# Side-chain replacements in a nanobody against CutA

The target is the divalent-cation tolerance protein CutA from Desulfomicrobiaceae.

Target sequence: MAAHVILYVTVPDEATAKTVGRALLENREAACVNILPGMRSMYWWEDAIEEAQEVVLVVKTCRHVVEAARQRIVAMHPYAVPCVIGWDMHYGHPPFLEWLEDQCAAAHQG

Starting nanobody (VHH), numbered sequentially along the chain: EVQLVESGGGQVETGGSLRLSCQASGSISGIHTMAWFRQRPGKEREFVATIKRSGYTITYGSSVKGRFTISRDNAKSTVYLQMNSLKPEDTAVYYCYAVRGKRASWGQGTQVTVSS

Folding the sequences together gives this model.
Amino acid sequence: MAAHVILYVTVPDEATAKTVGRALLENREAACVNILPGMRSMYWWEDAIEEAQEVVLVVKTCRHVVEAARQRIVAMHPYAVPCVIGWDMHYGHPPFLEWLEDQCAAAHQG
Amino acid sequence: EVQLVESGGGQVETGGSLRLSCQASGSISGIHTMAWFRQRPGKEREFVATIKRSGYTITYGSSVKGRFTISRDNAKSTVYLQMNSLKPEDTAVYYCYAVRGKRASWGQGTQVTVSS
Repeated sequence: MAAHVILYVTVPDEATAKTVGRALLENREAACVNILPGMRSMYWWEDAIEEAQEVVLVVKTCRHVVEAARQRIVAMHPYAVPCVIGWDMHYGHPPFLEWLEDQCAAAHQG
Repeated sequence: EVQLVESGGGQVETGGSLRLSCQASGSISGIHTMAWFRQRPGKEREFVATIKRSGYTITYGSSVKGRFTISRDNAKSTVYLQMNSLKPEDTAVYYCYAVRGKRASWGQGTQVTVSS
């Protein structure tokens, strides 16, 4: 199992992306998030292909907090069945991966 | 199409209370999440509270936790926001928000003004 994880999350708008992203960062459940507007999705809905405009939230996080991150995303997510999927980072720039771990560590020293 | 109509806004003194309502109409079958956002003067729209239909999952923004309570009446397709211990910083336009499928709908907003 890789120590670093990317989550791919789709949300209906930037307001939701910012709300969820901020909560993850404040709780040290993500090192950074990327908010990518302008995504158009196509999907089957009741025997028809429908479209929606959505926003992609990319979450860069660590294995030890990823389940907490998933739970927070789902709790705050407005969809009935939210898209929260991820994959392991099998390769990355070592100093960036170290920085990522530092952000997901315990609270800052007082 | 989901239409959302907020009501209950107005002016109140610091320490006072207000209750906002938002009624959904139109294609309301399948609305899963209802929520409140607000926009304070000169600020971006910010999250206030959310409530899901089929679970008891409720989340509050940190600035309102402990003072505001969200609830919903699924039979009336209505969400409420009880706002207690109001502060001048709570002055904002409050927007109702609902999601059906992957489509979000916003109300036109209701003004809340908290005076000293």

All structures and binding effects described here are computed predictions, not measurements.

## Trial 1: T33S, Y97L, R103N

Binder T33 hydrogen-bonds to the backbone of target P78, Y97 to target D13 and T16, and R103 to the backbone of target E51. With T33S, Y97L and R103N, the binder is predicted to hold the target less firmly. No reliable pose emerges to show which replacement matters, and the starting design remains the parent sequence.

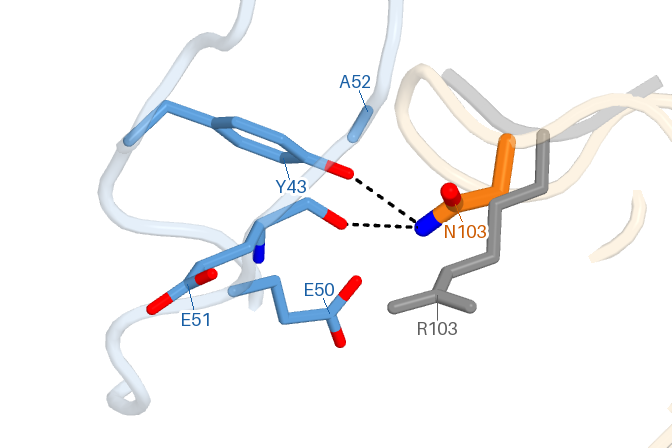
R103N near target Y43 and E51, with the old side chain gray, the new one orange and target residues blue. The close-ups each come from a single predicted structure, whose polar contacts are dashed; the text counts only contacts that most of the models share.

## Trial 2: T57S, G101P, K102R

Binder T57 rests on target A75, G101 grazes target Y79, and K102 lies against target Y43 and Y79. T57S, G101P and K102R render the modelled binder far less sticky and are dropped. Its placement is uncertain. Proline may distort CDR3, but that replacement is not isolated.

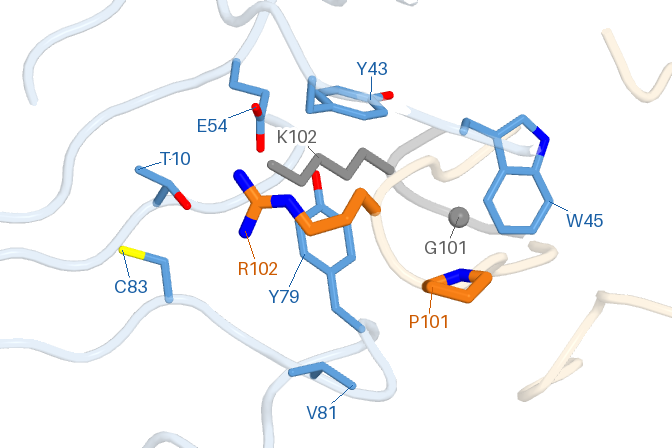
K102R and G101P near target Y43, E54 and Y79.

## Trial 3: Y97S, V99I, R103H

In CDR3, Y97 bonds to target D13 and T16, V99 contacts target P78 and Y79, and R103 bonds to the target E51 backbone. The binder with Y97S, V99I and R103H is a far weaker predicted hit than the parent sequence, which stays. There is no dependable pose, though serine is probably too short to make the tyrosine's bonds.

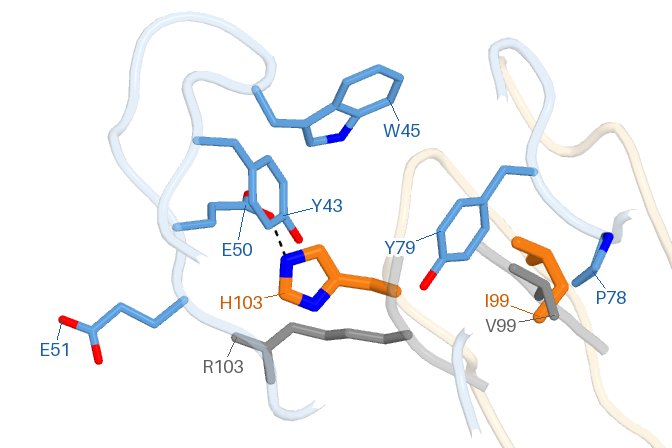
R103H and V99I near target E51, P78 and Y79.

## Trial 4: Y97L

Y97L alone removes the binder side chain that hydrogen-bonds to target D13 and T16. It weakens predicted affinity and is not kept. The new contacts are unresolved, but leucine has no hydroxyl, so the loss of those bonds is a likely cause.

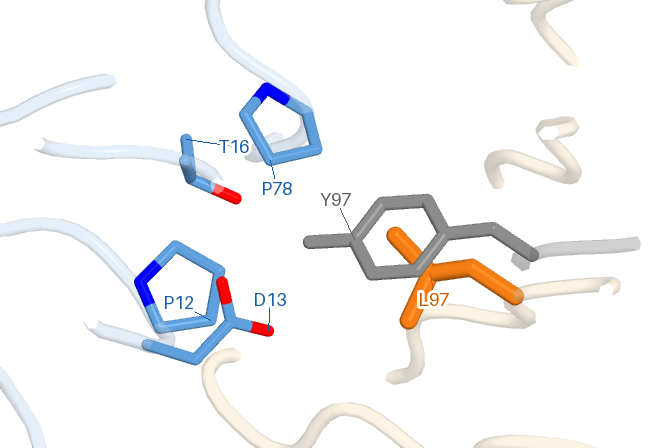
Y97L near target P12, D13, T16 and P78.

## Trial 5: K102R

K102R preserves the positive charge where CDR3 meets target Y43 and Y79. Predicted binding stays about level, and the parent sequence is unchanged. Arginine retains both tyrosine contacts, adding a salt bridge to target E54 and a backbone hydrogen bond with target Y79. Binder T59 loses contact with target M76, which may offset the gains.

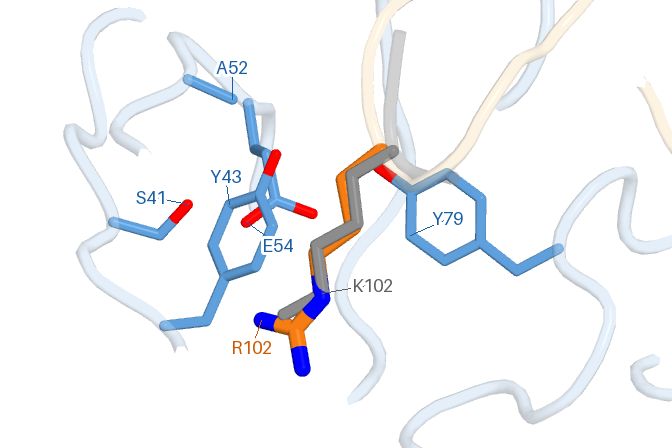
K102R near target Y43, E54 and Y79.

## Trial 6: T33F, K52L, R103K

These binder residues all hydrogen-bond to the target backbone: T33 at P78, K52 at V74 and H77, and R103 at E51. The computed effect of T33F, K52L and R103K on binding is a reduction, so they are discarded. The binder cannot be placed reliably, but phenylalanine and leucine side chains cannot donate hydrogen bonds, which plausibly contributes.

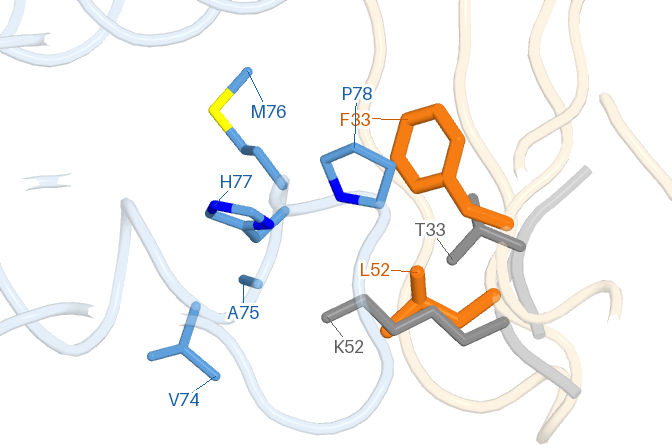
T33F and K52L near target V74, H77 and P78.

## Trial 7: H32Y, R53K, S54D

H32 in CDR1 sits against target Y79 and A80, while R53 and S54 in CDR2 make no lasting contact. With H32Y, R53K and S54D, the binder is predicted to hold the target more firmly, and all three enter the parent sequence.

Y32 keeps the same partners, while binder T57 and A104 ease away from target A75 and P12, respectively. The larger ring may fit better, or the added negative charge may help; the trial cannot separate these effects.

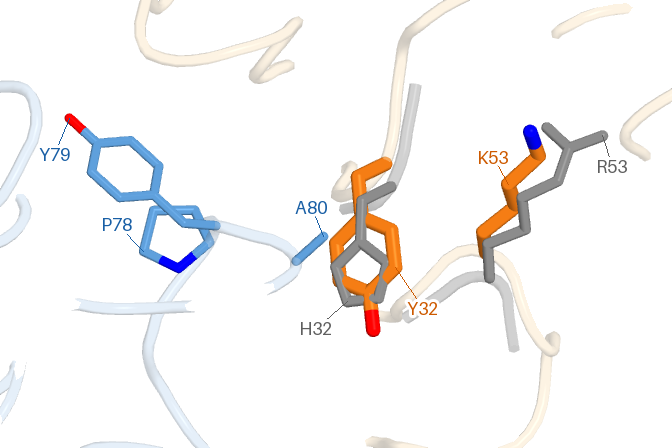
H32Y and R53K, with target P78, Y79 and A80.

## Trial 8: I28T, R100K

Neither I28 in CDR1 nor R100 in CDR3 touches the target consistently. I28T and R100K render the modelled binder stickier, and both are carried forward. The new residues also lack steady partners, and binder R103 loses its bond to target E51, so these contact changes do not explain the gain.

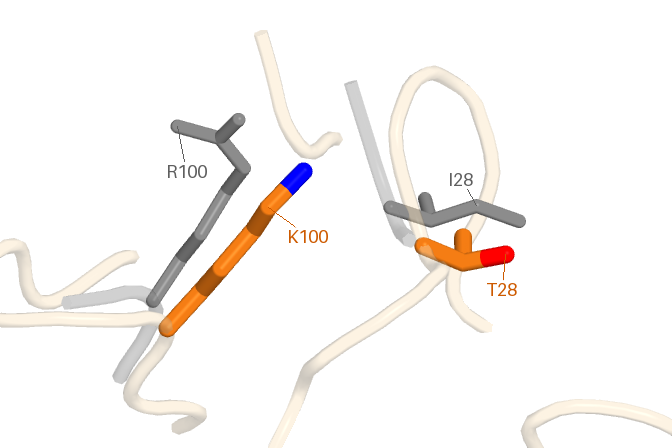
R100K and I28T, with no target residue close enough to draw.

## Trial 9: K102R

In the current parent sequence, K102 contacts target Y43, A52 and Y79 and forms a salt bridge with target E54. The binder with K102R is a comparable predicted hit, so lysine stays. Arginine keeps the bridge and both tyrosines, loses target A52 and adds a backbone hydrogen bond with target Y79. Binder R103 also regains target E51. Either positive side chain appears to suit this site.

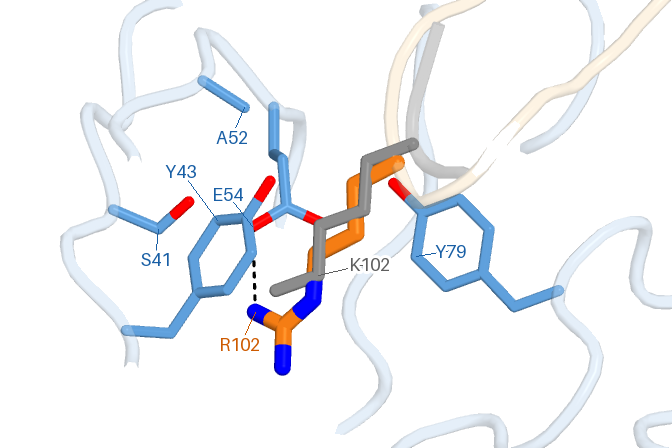
K102R near target Y43, A52, E54 and Y79.

## Trial 10: Y97D

Y97D puts a short acid where the binder's tyrosine leans on target D13 and bonds to it and T16. The replacement weakens predicted affinity and is set aside. Aspartate finds no stable contact. It probably falls short of these partners and may also be repelled by target D13.

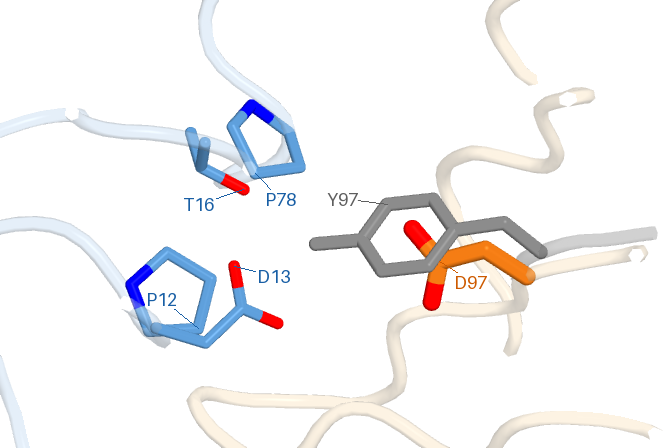
Y97D near target D13 and T16.

## Trial 11: T57Y, V99W, K102L

Binder T57 only brushes target A75, V99 sits on target P78 and Y79, and K102 bridges to target E54 beside Y43, A52 and Y79. With T57Y, V99W and K102L, predicted binding goes down sharply, and the parent sequence stands. No trustworthy pose results. Crowding by the large rings and loss of the salt bridge are both possible causes.

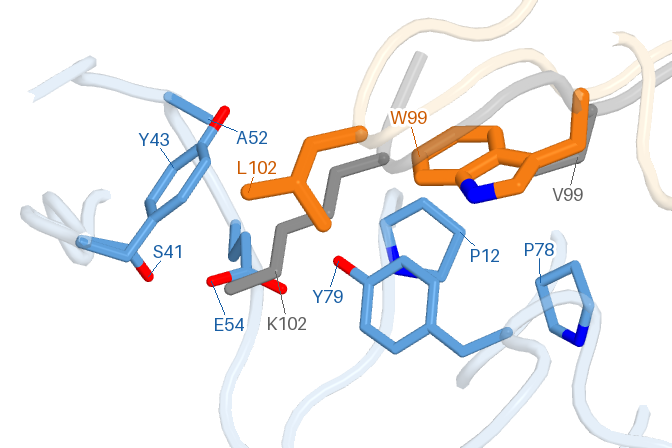
K102L and V99W near target Y43, E54, P78 and Y79.

## Trial 12: Y97T, K102F

Binder Y97 supplies hydrogen bonds to target D13 and T16, and K102 the salt bridge to target E54. The effect of Y97T and K102F on computed binding is a reduction, and neither is kept.

T97 has no steady partner. F102 contacts target Y43, W45 and Y79, with a backbone hydrogen bond to the last, while binder R103 and A104 recover target E51 and P12. These additions apparently cannot make up for the lost polar interactions.

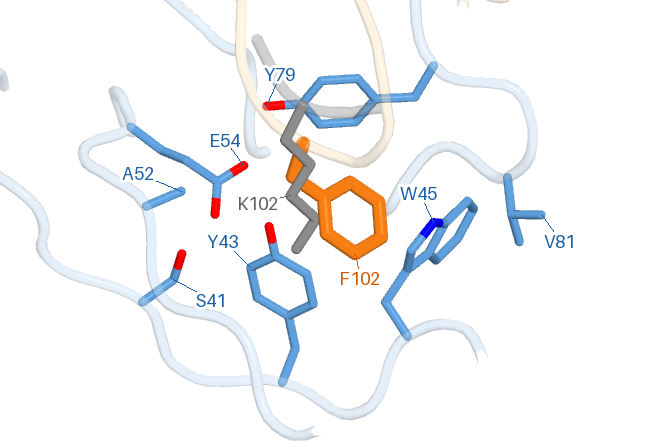
K102F near target Y43, W45, E54 and Y79.

## Trial 13: K52S

K52 in CDR2 lies along target A75 and hydrogen-bonds to the target backbone at V74, A75 and H77. With K52S, the binder is predicted to hold the target far less firmly, so lysine is retained.

Serine makes no lasting contact, although binder T57 settles back onto target A75. A target helix ends here, and lysine probably caps its exposed carbonyl oxygens with a positive charge, something a short, neutral side chain cannot do.

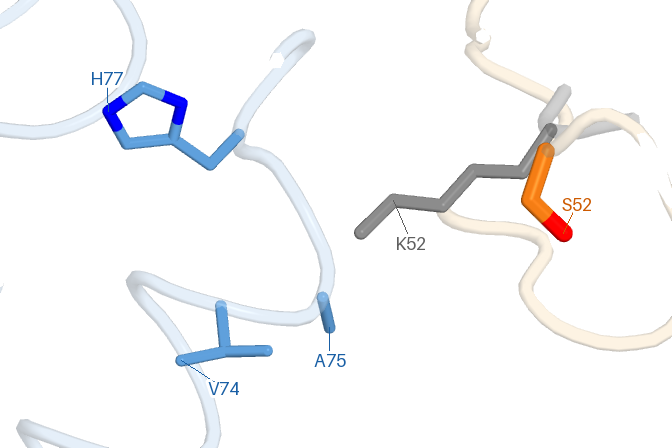
K52S near target V74, A75 and H77.

## Trial 14: Y32F, K52P, Y97F

Binder Y32 contacts target Y79 and A80, K52 bonds to the target's helix end, and Y97 to target D13 and T16. Y32F, K52P and Y97F render the modelled binder much less sticky and are dropped.

F32 keeps its partners, P52 disengages, and F97 touches target P78 without the former hydrogen bonds. Binder W106 gains a bond to target D13. Given trial 13, losing the lysine could explain much of the drop, though its share is not isolated.

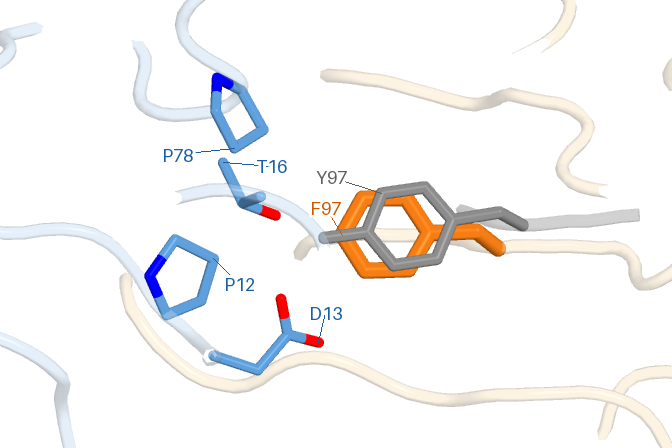
Y97F near target D13, T16 and P78.

## Trial 15: T57S

T57S removes a methyl group from a CDR2 residue that just skims target A75. This binder is a stronger predicted hit and becomes the parent sequence. Serine has no persistent target contact, so the contacts offer no clear reason.

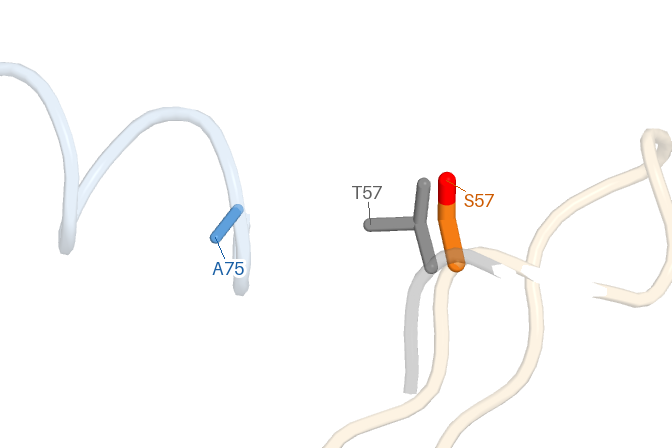
T57S near target A75.

## Trial 16: Y32N, K52S, G101D

Binder Y32 covers target Y79 and A80, K52 bonds to the target backbone at V74, A75 and H77, and G101 grazes target Y79. Together, Y32N, K52S and G101D greatly weaken predicted affinity and are rejected. The pose is unresolved. K52S is costly alone and may be enough to explain the result.

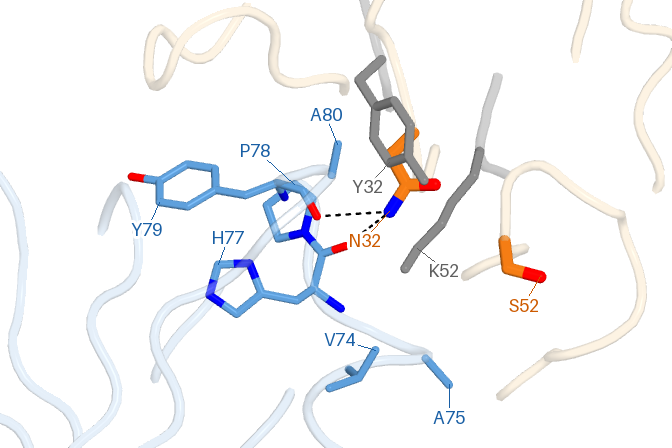
Y32N and K52S near target V74, H77, Y79 and A80.

## Trial 17: Y97N, K102I

Binder Y97 bonds to target D13 and T16, while K102 pairs with target E54. With Y97N and K102I, computed binding goes down steeply, leaving the parent sequence in place. Asparagine scarcely reaches target D13. Isoleucine still contacts target Y43, A52, E54 and Y79 but forms no salt bridge. Both polar losses may contribute.

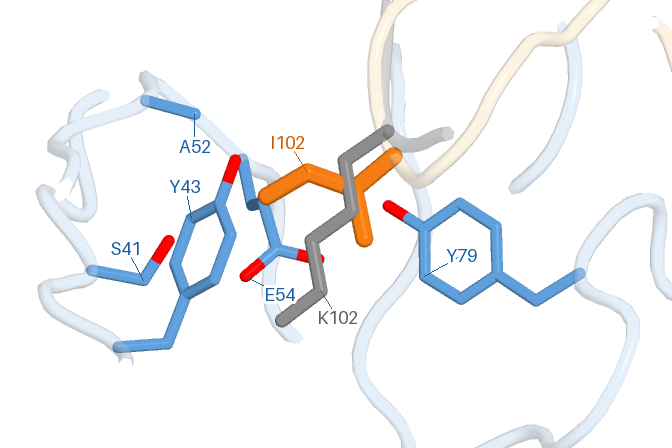
K102I near target Y43, A52, E54 and Y79.

## Trial 18: T33A, D54N, K102R

Binder T33 rests on target P78 and bonds to its backbone, binder D54 has no steady partner, and K102 bridges to target E54. The predicted effect of T33A, D54N and K102R on binding is a large reduction, and none is kept.

A33 loses target P78. R102 keeps the salt bridge, contacts target Y43, W45 and Y79, and bonds backbone to backbone with target A80. Since K102R alone is about neutral in earlier trials, suspicion falls on T33A, though D54N cannot be excluded.

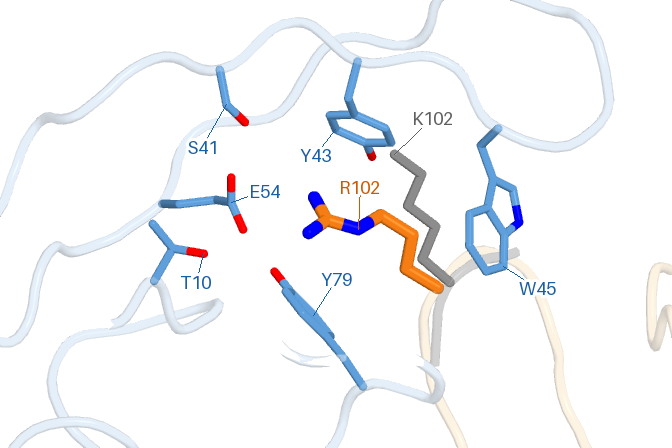
K102R near target Y43, W45, E54 and Y79, with the old binder laid onto the new pose.

## Trial 19: Y32V

Y32V replaces the CDR1 ring lying against target Y79 and A80 with a small branched side chain. The binder is predicted to hold the target less firmly, so tyrosine stays. Valine touches only target A80, suggesting that a ring's reach toward target Y79 matters.

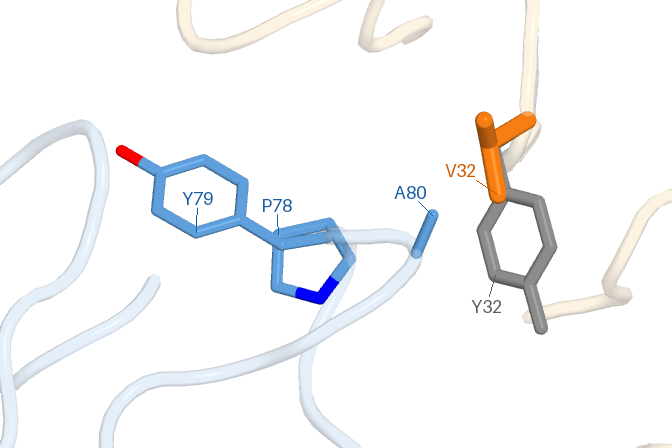
Y32V near target P78, Y79 and A80.

## The resulting design

The best design comes from trial 15 and carries I28T, H32Y, R53K, S54D, T57S and R100K. Its predicted binding is far better than that of the starting design, with moderate confidence in the modelled interface.

Final sequence: EVQLVESGGGQVETGGSLRLSCQASGSTSGIYTMAWFRQRPGKEREFVATIKKDGYSITYGSSVKGRFTISRDNAKSTVYLQMNSLKPEDTAVYYCYAVKGKRASWGQGTQVTVSS

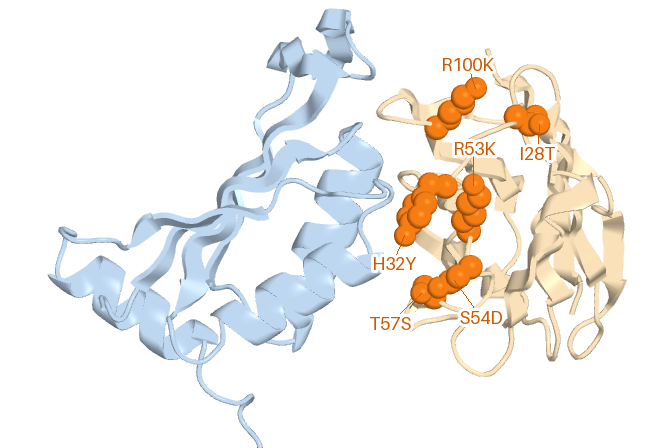
The whole final complex, with the target pale blue, the binder pale orange and side chains that differ from the start as orange spheres.

## What this target wants from a binder

The predictions favor long side chains that deliver polar groups to specific partners. Single replacements give the clearest support for binder K52, which reaches the target backbone at V74, A75 and H77, and binder Y97, which bonds to target D13 and T16. At binder position 102, lysine and arginine do about equally well, lying against target Y43 and Y79 and pairing with target E54.

Around target P78, Y79 and A80, the predictions favor an aromatic ring at binder position 32. They also support keeping the hydroxyl of T33 and the compact, hydrophobic V99, although that evidence comes from combined replacements. The remaining contacts are untested: binder F37 and W106 on target A15, E44 with target K18, F47 on target T19, and T59 on target M76.

The predictions disfavor shortening binder residues 32, 52 or 97, or stripping the polar group from 52 or 97. Hydrophobic residues at 102 also accompany losses, always alongside other replacements. Modest changes at the margins, such as T57S or I28T with R100K, can improve predicted binding while the central contacts stay intact.